# Editing a nanobody against a DUF2621 family protein

The target is a DUF2621 family protein from an Omnitrophica bacterium; the sequence shown may be one domain of it.

Target sequence: MTDPDRIPMKWEEETERKFNIVLEQIPALIRGVAETLVSKKAVRIVREDNRQLVEEKDMVAAFFSETPAGFRKDMIRSLEELGVDYKAYGFNAD

Starting nanobody, numbered sequentially along the chain: QVQLVESGGGLVQAGGSLRLSCAASGSDLRFPIMGWYRQAPGKQRELVAAIGYDGDTEYADSVKGRFTLSRDNAKNTVYLQMNSLKPEDTAVYYCNVFDDNDYWGQGTQVTVSS

In silico complex, binder last:
Amino acid sequence: MTDPDRIPMKWEEETERKFNIVLEQIPALIRGVAETLVSKKAVRIVREDNRQLVEEKDMVAAFFSETPAGFRKDMIRSLEELGVDYKAYGFNAD
Amino acid sequence: QVQLVESGGGLVQAGGSLRLSCAASGSDLRFPIMGWYRQAPGKQRELVAAIGYDGDTEYADSVKGRFTLSRDNAKNTVYLQMNSLKPEDTAVYYCNVFDDNDYWGQGTQVTVSS
Repeated sequence: MTDPDRIPMKWEEETERKFNIVLEQIPALIRGVAETLVSKKAVRIVREDNRQLVEEKDMVAAFFSETPAGFRKDMIRSLEELGVDYKAYGFNAD
Repeated sequence: QVQLVESGGGLVQAGGSLRLSCAASGSDLRFPIMGWYRQAPGKQRELVAAIGYDGDTEYADSVKGRFTLSRDNAKNTVYLQMNSLKPEDTAVYYCNVFDDNDYWGQGTQVTVSS
């Protein structure tokens, strides 16, 4: 059975940097879980769209989908501090 | 207010199996990530397994191939099937919904005898 994650996925350099910065808002005990599951979601979005590169829009969609409820405000603040226009991708802070 | 109802722990012989359940409740809450941590006496709490809303999983290396985590989104319930249990799996197992409020239930004891 084919594993959808078997082919390594490339990330746009700036997107990967921003991804790691947003993750810093999450306590160390659970940060590894968040990193793994959010990145898997971003990769899944790209693959289902038949693309080969994780871009800022994919990272943002993954964070909004997978960020635990208690960290949502911190995630949004971090995106805003990075100048990421998540509203342009269809998401809102509310 | 999130309530977590953990069940399924107990005493089992090495090589045996147990299935843990955790039902999460709270009005209008979606739980993107659910999972299990464990803590043995004198050790720090460590990840066992976590599962995202779409079913993607992460497992600690020490349990890969032996434990399987699944979820039922309609019931906000996560299930940990633990096979080929070893004495080193002995610990209190805690369900977690990865909320920032340090929300940990009382846990369920798993004891694996030699």

Both the structures and the binding outcomes described here were computed from modelled interfaces, and none was measured in a laboratory.

## Round 1: D54Q

The first edit replaced the aspartate at binder position 54, in CDR2, with glutamine. Predicted affinity was far lower than that of the reference, which remained the starting design. In the reference, D54 formed a salt bridge with the target's K41, though it also sat near E66, another negative charge. With Q54 the model found no placement reliable enough to show what replaced those contacts. Glutamine is polar and similar in size to the acids but carries no charge, so the loss of the ionic partner for K41 probably contributed.

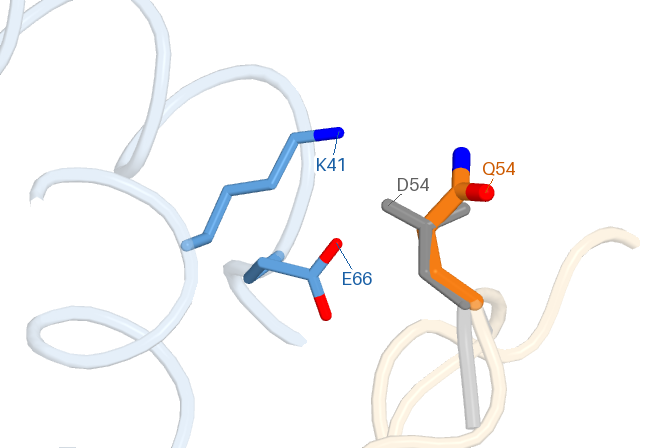
D54Q, with the variant laid onto the earlier design's pose: the old side chain is gray, the new one orange, and the target's K41 and E66 blue. Here and below, any dashes link polar atoms that lie close in one sampled model; only those that persist from model to model count as bonds in the text.

## Round 2: P32T

Next, the proline at binder position 32, in CDR1, became threonine. The variant came out far behind in the prediction, and the starting design stayed the reference. P32 had rested against E66, a helical residue of the target beside the short loop formed by T67 and P68. No dependable pose emerged for T32, so its own contacts can't be described. Threonine is close to proline in size but brings a polar hydroxyl, and the loss of a compact, nonpolar side chain may be what hurt.

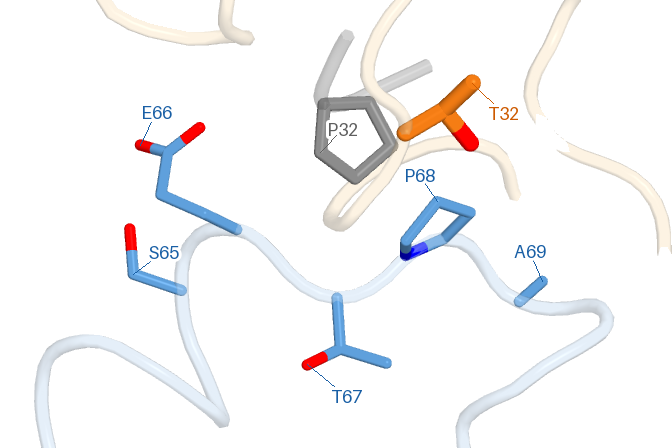
P32T beside the target's S65, E66, T67, P68 and A69.

## Round 3: D99P

This edit put proline in place of D99, in the binder's CDR3. It was predicted to be strongly damaging, and the reference did not change. The original aspartate had made only slight contact with G70 and F71, in a helix of the target. The model could not place the proline variant with confidence. So faint a contact does not account for so large a drop, and the cause remains open.

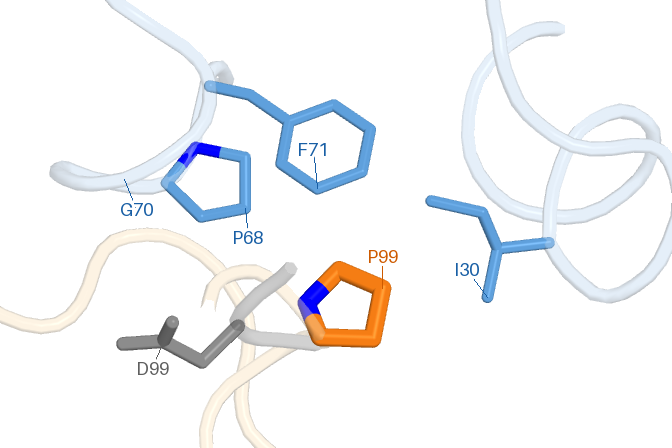
D99P near the target's I30, P68, G70 and F71.

## Round 4: F98V

Here the phenylalanine at position 98, also in CDR3, was changed to valine. Computed binding went down sharply, leaving the starting design as the reference. F98 had been nestled among I30 and V33, on one target helix, and P68, in the loop. After the edit the modelled complex was too uncertain to yield contacts. Valine is still hydrophobic, but it is much smaller and has no aromatic ring, so it probably fills this nonpolar site poorly.

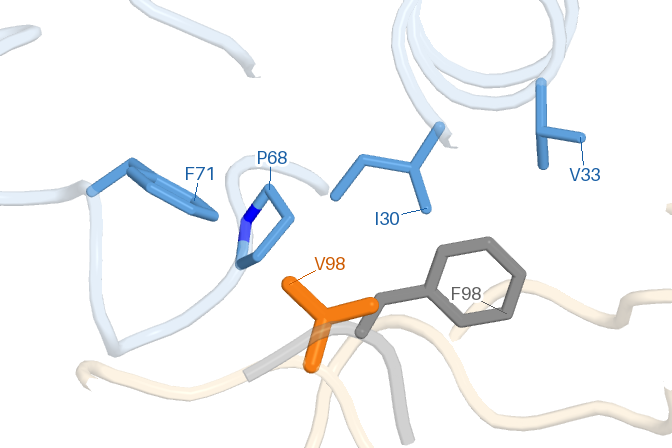
F98V against the target's I30, V33, P68 and F71.

## Round 5: D54K

Position 54 in CDR2 was edited again, this time from aspartate to lysine. The variant was predicted to bind far worse than the reference, which was kept. The original acid had paired with K41 of the target while lying close to E66. Lysine might have suited E66, yet no trustworthy pose came out of the modelling. Reversing the charge puts a positive side chain where K41 had found a negative one, and repulsion there is a plausible reason for the fall.

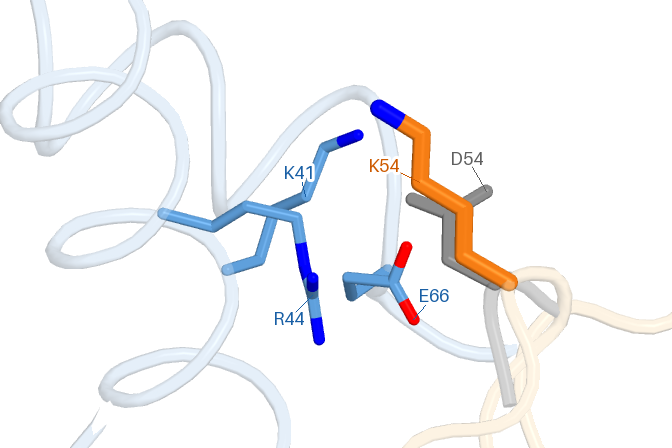
D54K, with the variant laid onto the earlier design's pose, near the target's K41, R44 and E66.

## Round 6: F98W

Tryptophan took the place of F98 in CDR3. Predicted affinity was lower, by a plain margin but not as drastically as with valine at this position, and the reference held. The phenylalanine had been in contact with I30, V33 and P68 of the target. For W98 the model offered no settled arrangement. Tryptophan keeps the aromatic, largely nonpolar character of the original but is bulkier, so the site may simply lack room for the larger ring system.

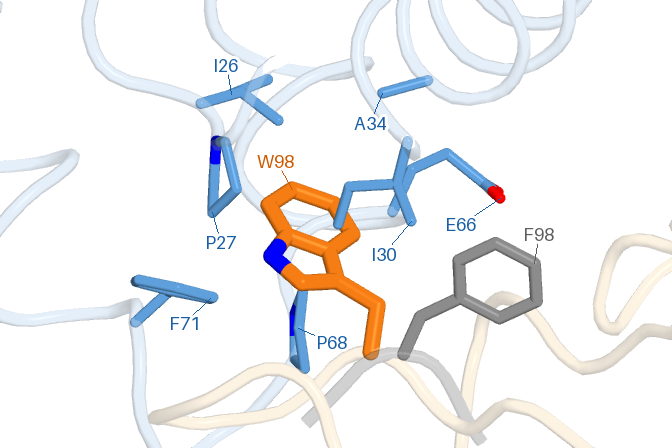
F98W near the target's I26, P27, I30, A34, E66, P68 and F71.

## Round 7: F98N

At the same CDR3 position, the edit was now phenylalanine to asparagine. This was predicted to be severely damaging, and the starting design remained the reference. The side chain being replaced had covered the nonpolar surface made by I30, V33 and P68. No clear pose was obtained for N98. Asparagine is small and polar, a poor match for greasy neighbors that offer its amide little in return.

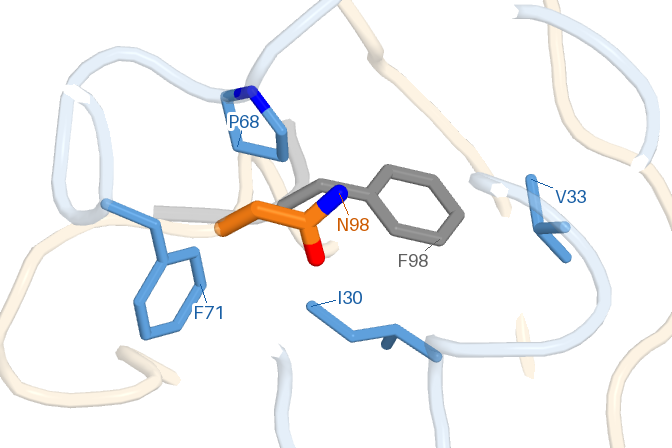
F98N beside the target's I30, V33, P68 and F71.

## Round 8: I33V

In CDR1, the isoleucine at binder position 33 was shortened to valine. Computed binding dropped a long way, and the reference was unchanged. I33 had touched L37, on a target helix, and P68 in the neighboring loop. The model did not commit to a position for the variant. Valine is just as hydrophobic in kind but one carbon smaller, which could loosen the fit. Such a small trim would not usually be expected to cost so much, however, and the contacts don't explain the size of the effect.

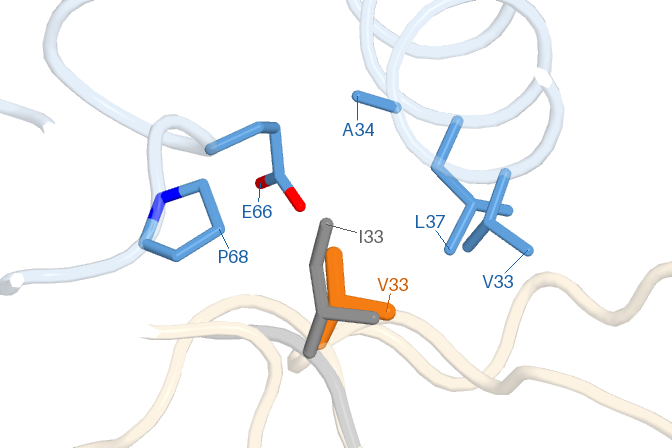
I33V, with the variant laid onto the earlier design's pose, near the target's V33, A34, L37, E66 and P68.

## Round 9: P32K

Binder position 32 in CDR1 came up again, with lysine in place of proline. The variant fell far behind the reference in the prediction, and the starting design was retained. P32 had lain against E66 of the target. On paper, a lysine beside a glutamate could form a salt bridge, but the model produced no reliable pose in which to see one. A long, flexible, charged side chain is a very different occupant from a compact nonpolar ring, and any attraction to E66 evidently did not make up for the change in the prediction.

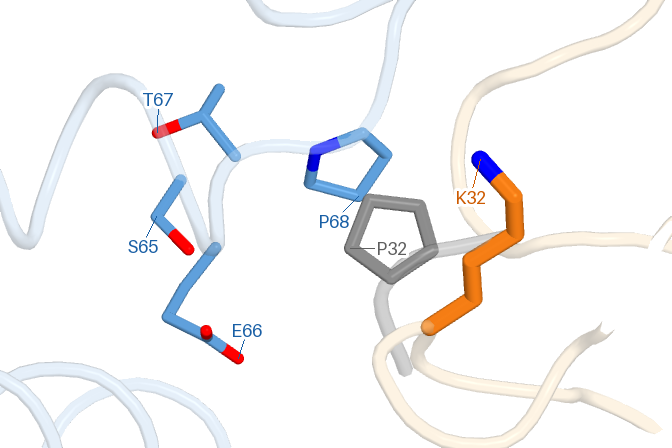
P32K near the target's S65, E66, T67 and P68.

## Round 10: F98E

Glutamate replaced F98 in CDR3. Predicted affinity was far lower, so the reference stayed where it was. The phenylalanine's partners had been I30, V33 and P68, all nonpolar residues of the target. With glutamate in place, the modelled binding mode was no longer dependable. Burying a negative charge against such a surface is costly, and none of the residues F98 had touched could offer a balancing positive charge.

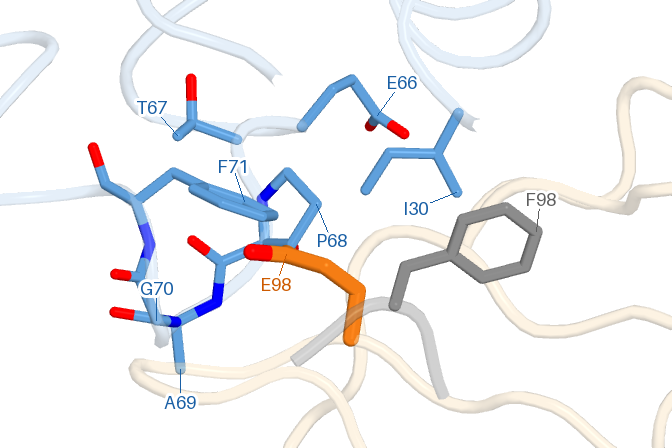
F98E, with the variant laid onto the earlier design's pose, near the target's I30, E66, T67, P68, A69, G70 and F71.

## Round 11: D54A

The aspartate at position 54 in CDR2 was cut back to alanine. The edit was predicted to be highly damaging, and the starting design continued as the reference. It removed the partner of K41 and, with it, the negative charge that had sat near E66. The model gave no firm pose for A54. Since relief from E66 did not rescue the variant, the lost attraction to K41 probably mattered more than the repulsion.

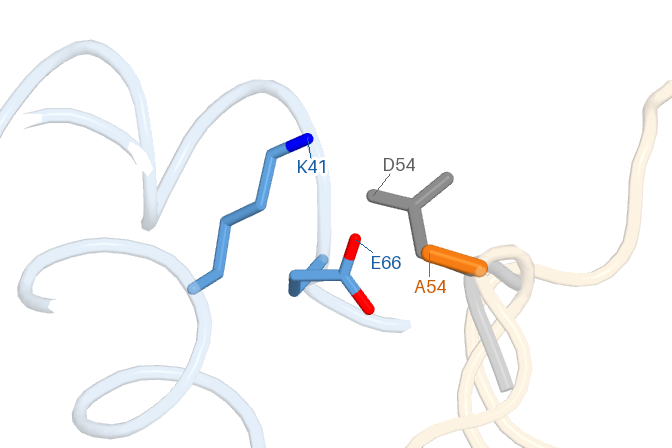
D54A, with the variant laid onto the earlier design's pose, beside the target's K41 and E66.

## Round 12: G52K

Another CDR2 position was edited here: G52 became lysine. Computed binding went down by a large margin, and the reference was kept. The glycine had only grazed L37 and E66 of the target. No convincing pose was found for the lysine, so there is no sign that it reached E66. Going from no side chain to a long, charged one demands space in a close-fitting region, and crowding is the likeliest reason.

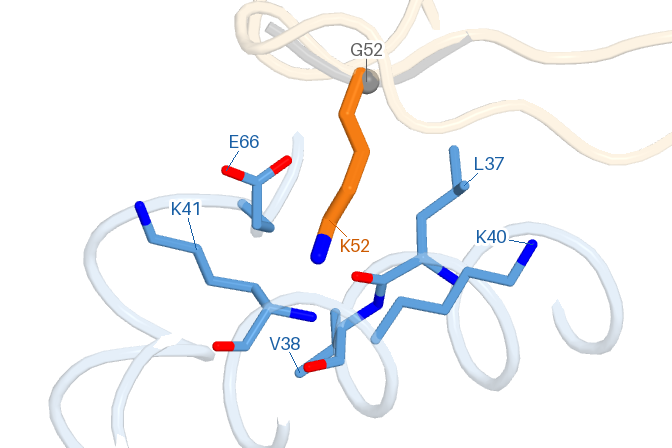
G52K, with the variant laid onto the earlier design's pose, near the target's L37, V38, K40, K41 and E66.

## Round 13: D54E

Glutamate replaced aspartate at position 54 in CDR2. The variant was predicted to bind far better than the starting design, and it became the new reference. The salt bridge to K41 gave way to one with R44, further along the same target helix, and the whole binder shifted. In the new pose the binder's R30 formed a salt bridge with E66, and its I33 reached the target's V33 and A34. In exchange, Y37 of the binder lost its contacts with L29, including a hydrogen bond to that residue's backbone, and L47 no longer touched V33. Glutamate keeps the negative charge on a slightly longer side chain, which may favor the pairing with R44, though the gain can't be separated from the shift as a whole.

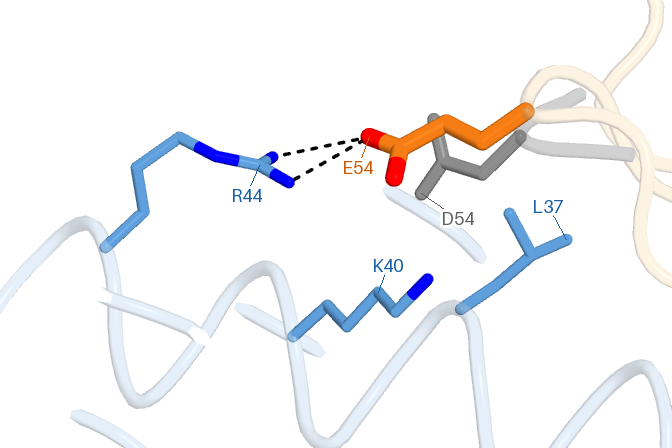
D54E, with the old binder laid onto the new pose, near the target's L37, K40 and R44.

## Round 14: E58R

Starting from the design with E54, this edit changed the glutamate at position 58, at the end of CDR2, to arginine. Predicted affinity was higher, and E58R was carried forward with D54E. In the reference, E58 had lain against G32 and V33 of the target. R58 kept both contacts, extended to L29, and added a hydrogen bond from its side chain to the backbone of G32. Arginine's greater length and its many hydrogen-bonding groups fit that wider reach.

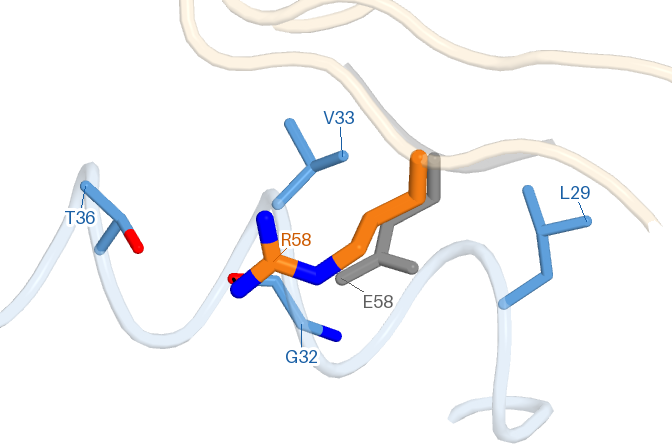
E58R near the target's L29, G32, V33 and T36.

## Round 15: T57A

With E54 and R58 in place, T57 in CDR2 was changed to alanine. This was predicted to be advantageous, and the edit joined the reference. The contacts say little about why: the threonine had only brushed V33 of the target, and the alanine did the same. Alanine is smaller and lacks the hydroxyl, but nothing in the modelled interface ties the improvement to either difference.

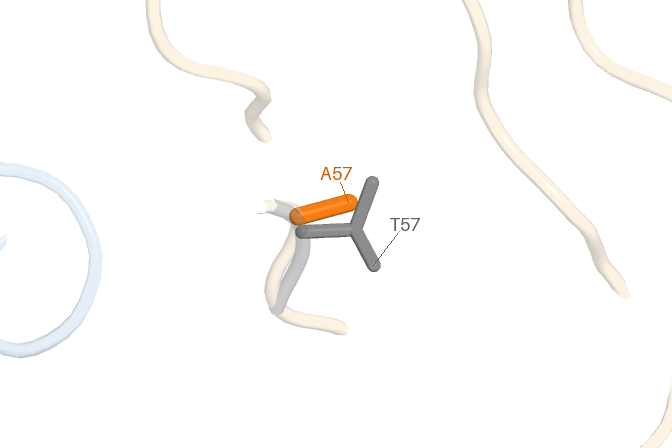
T57A, at a position where no target residue is close enough to be drawn.

## Round 16: P32G

Glycine replaced P32 in CDR1, now in the background of E54, A57 and R58. The variant was predicted to bind far worse, and the reference was left as it stood. In the shifted pose, P32 touched both E66 and P68 of the target. No reliable pose was recovered for G32. Glycine has no side chain to cover those two residues, a simple loss of contact surface that agrees with the result.

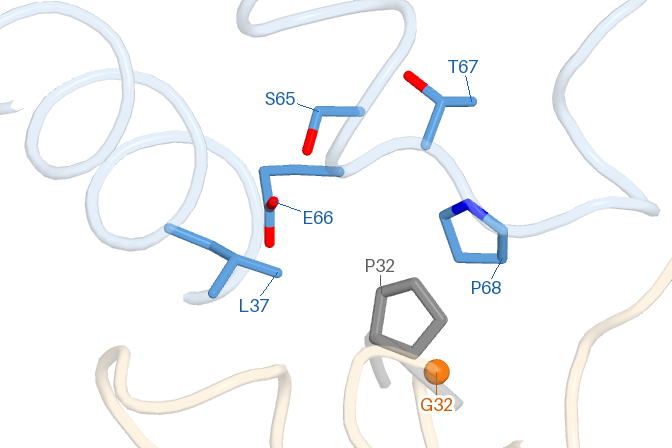
P32G, with the variant laid onto the earlier design's pose, near the target's L37, S65, E66, T67 and P68.

## Round 17: R58T

The arginine at position 58 in CDR2 was replaced with threonine. Computed binding went down steeply, and the reference kept R58. That arginine had lain along L29, G32 and V33 and formed hydrogen bonds to the backbone of G32 and to T36. T58 retained only a contact with T36, and elsewhere the binder's L47 came away from I30. Threonine is much shorter, so it probably can't span the stretch of helix that arginine covered.

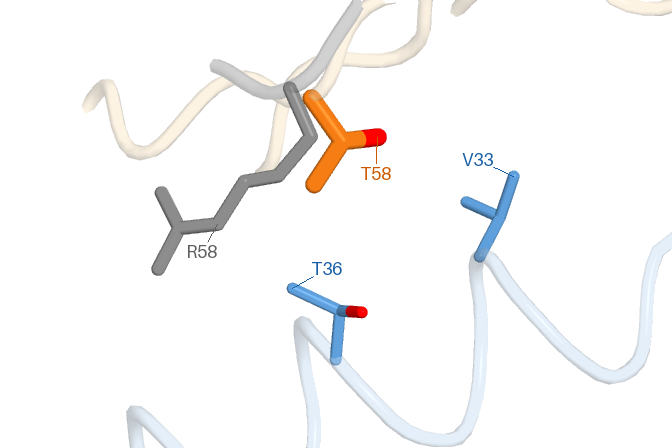
R58T, with the old binder laid onto the new pose, beside the target's V33 and T36.

## The best design and what the target wants

The best design carries D54E, T57A and E58R, and its predicted affinity is far higher than that of the starting nanobody.

Best design: QVQLVESGGGLVQAGGSLRLSCAASGSDLRFPIMGWYRQAPGKQRELVAAIGYEGDARYADSVKGRFTLSRDNAKNTVYLQMNSLKPEDTAVYYCNVFDDNDYWGQGTQVTVSS

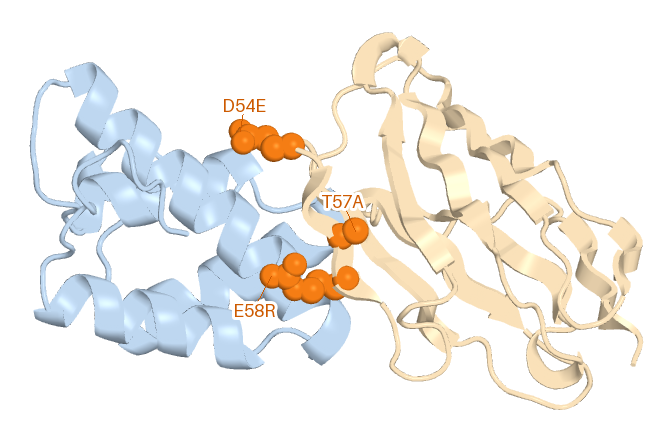
The whole final complex, with the target in pale blue, the binder in pale orange, and the side chains that differ from the start as orange spheres.

The predictions favor a binder that combines a nonpolar core with well-placed charges. At the core is position 98, which calls for phenylalanine: a smaller, polar or charged residue was predicted to be much worse, and even tryptophan fell behind. In the final model F98 meets I30, P68 and F71 of the target. Beside it, position 32 favors proline over threonine, lysine or glycine, and position 33 favors isoleucine over valine, although the size of that last effect is unexplained.

Around the core, charge and reach count. Position 54 wants a negative charge, and glutamate, facing R44, was predicted to be far better than aspartate; neutral or positive replacements for the aspartate fared badly. Position 58 favors a long side chain such as arginine, which can lie along L29, G32 and V33 while hydrogen bonding to G32 and T36. R30 pairs with E66 in the final model, which makes a positive charge there look sensible, but that position was never varied.

The predictions advise against bulk at G52 and proline at position 99, the latter for reasons the contacts don't reveal. Alanine at position 57 is favored, also without a clear structural cause. Many of the failed variants had no dependable pose, so their explanations remain inferences, and whether the best design binds at all is still unknown.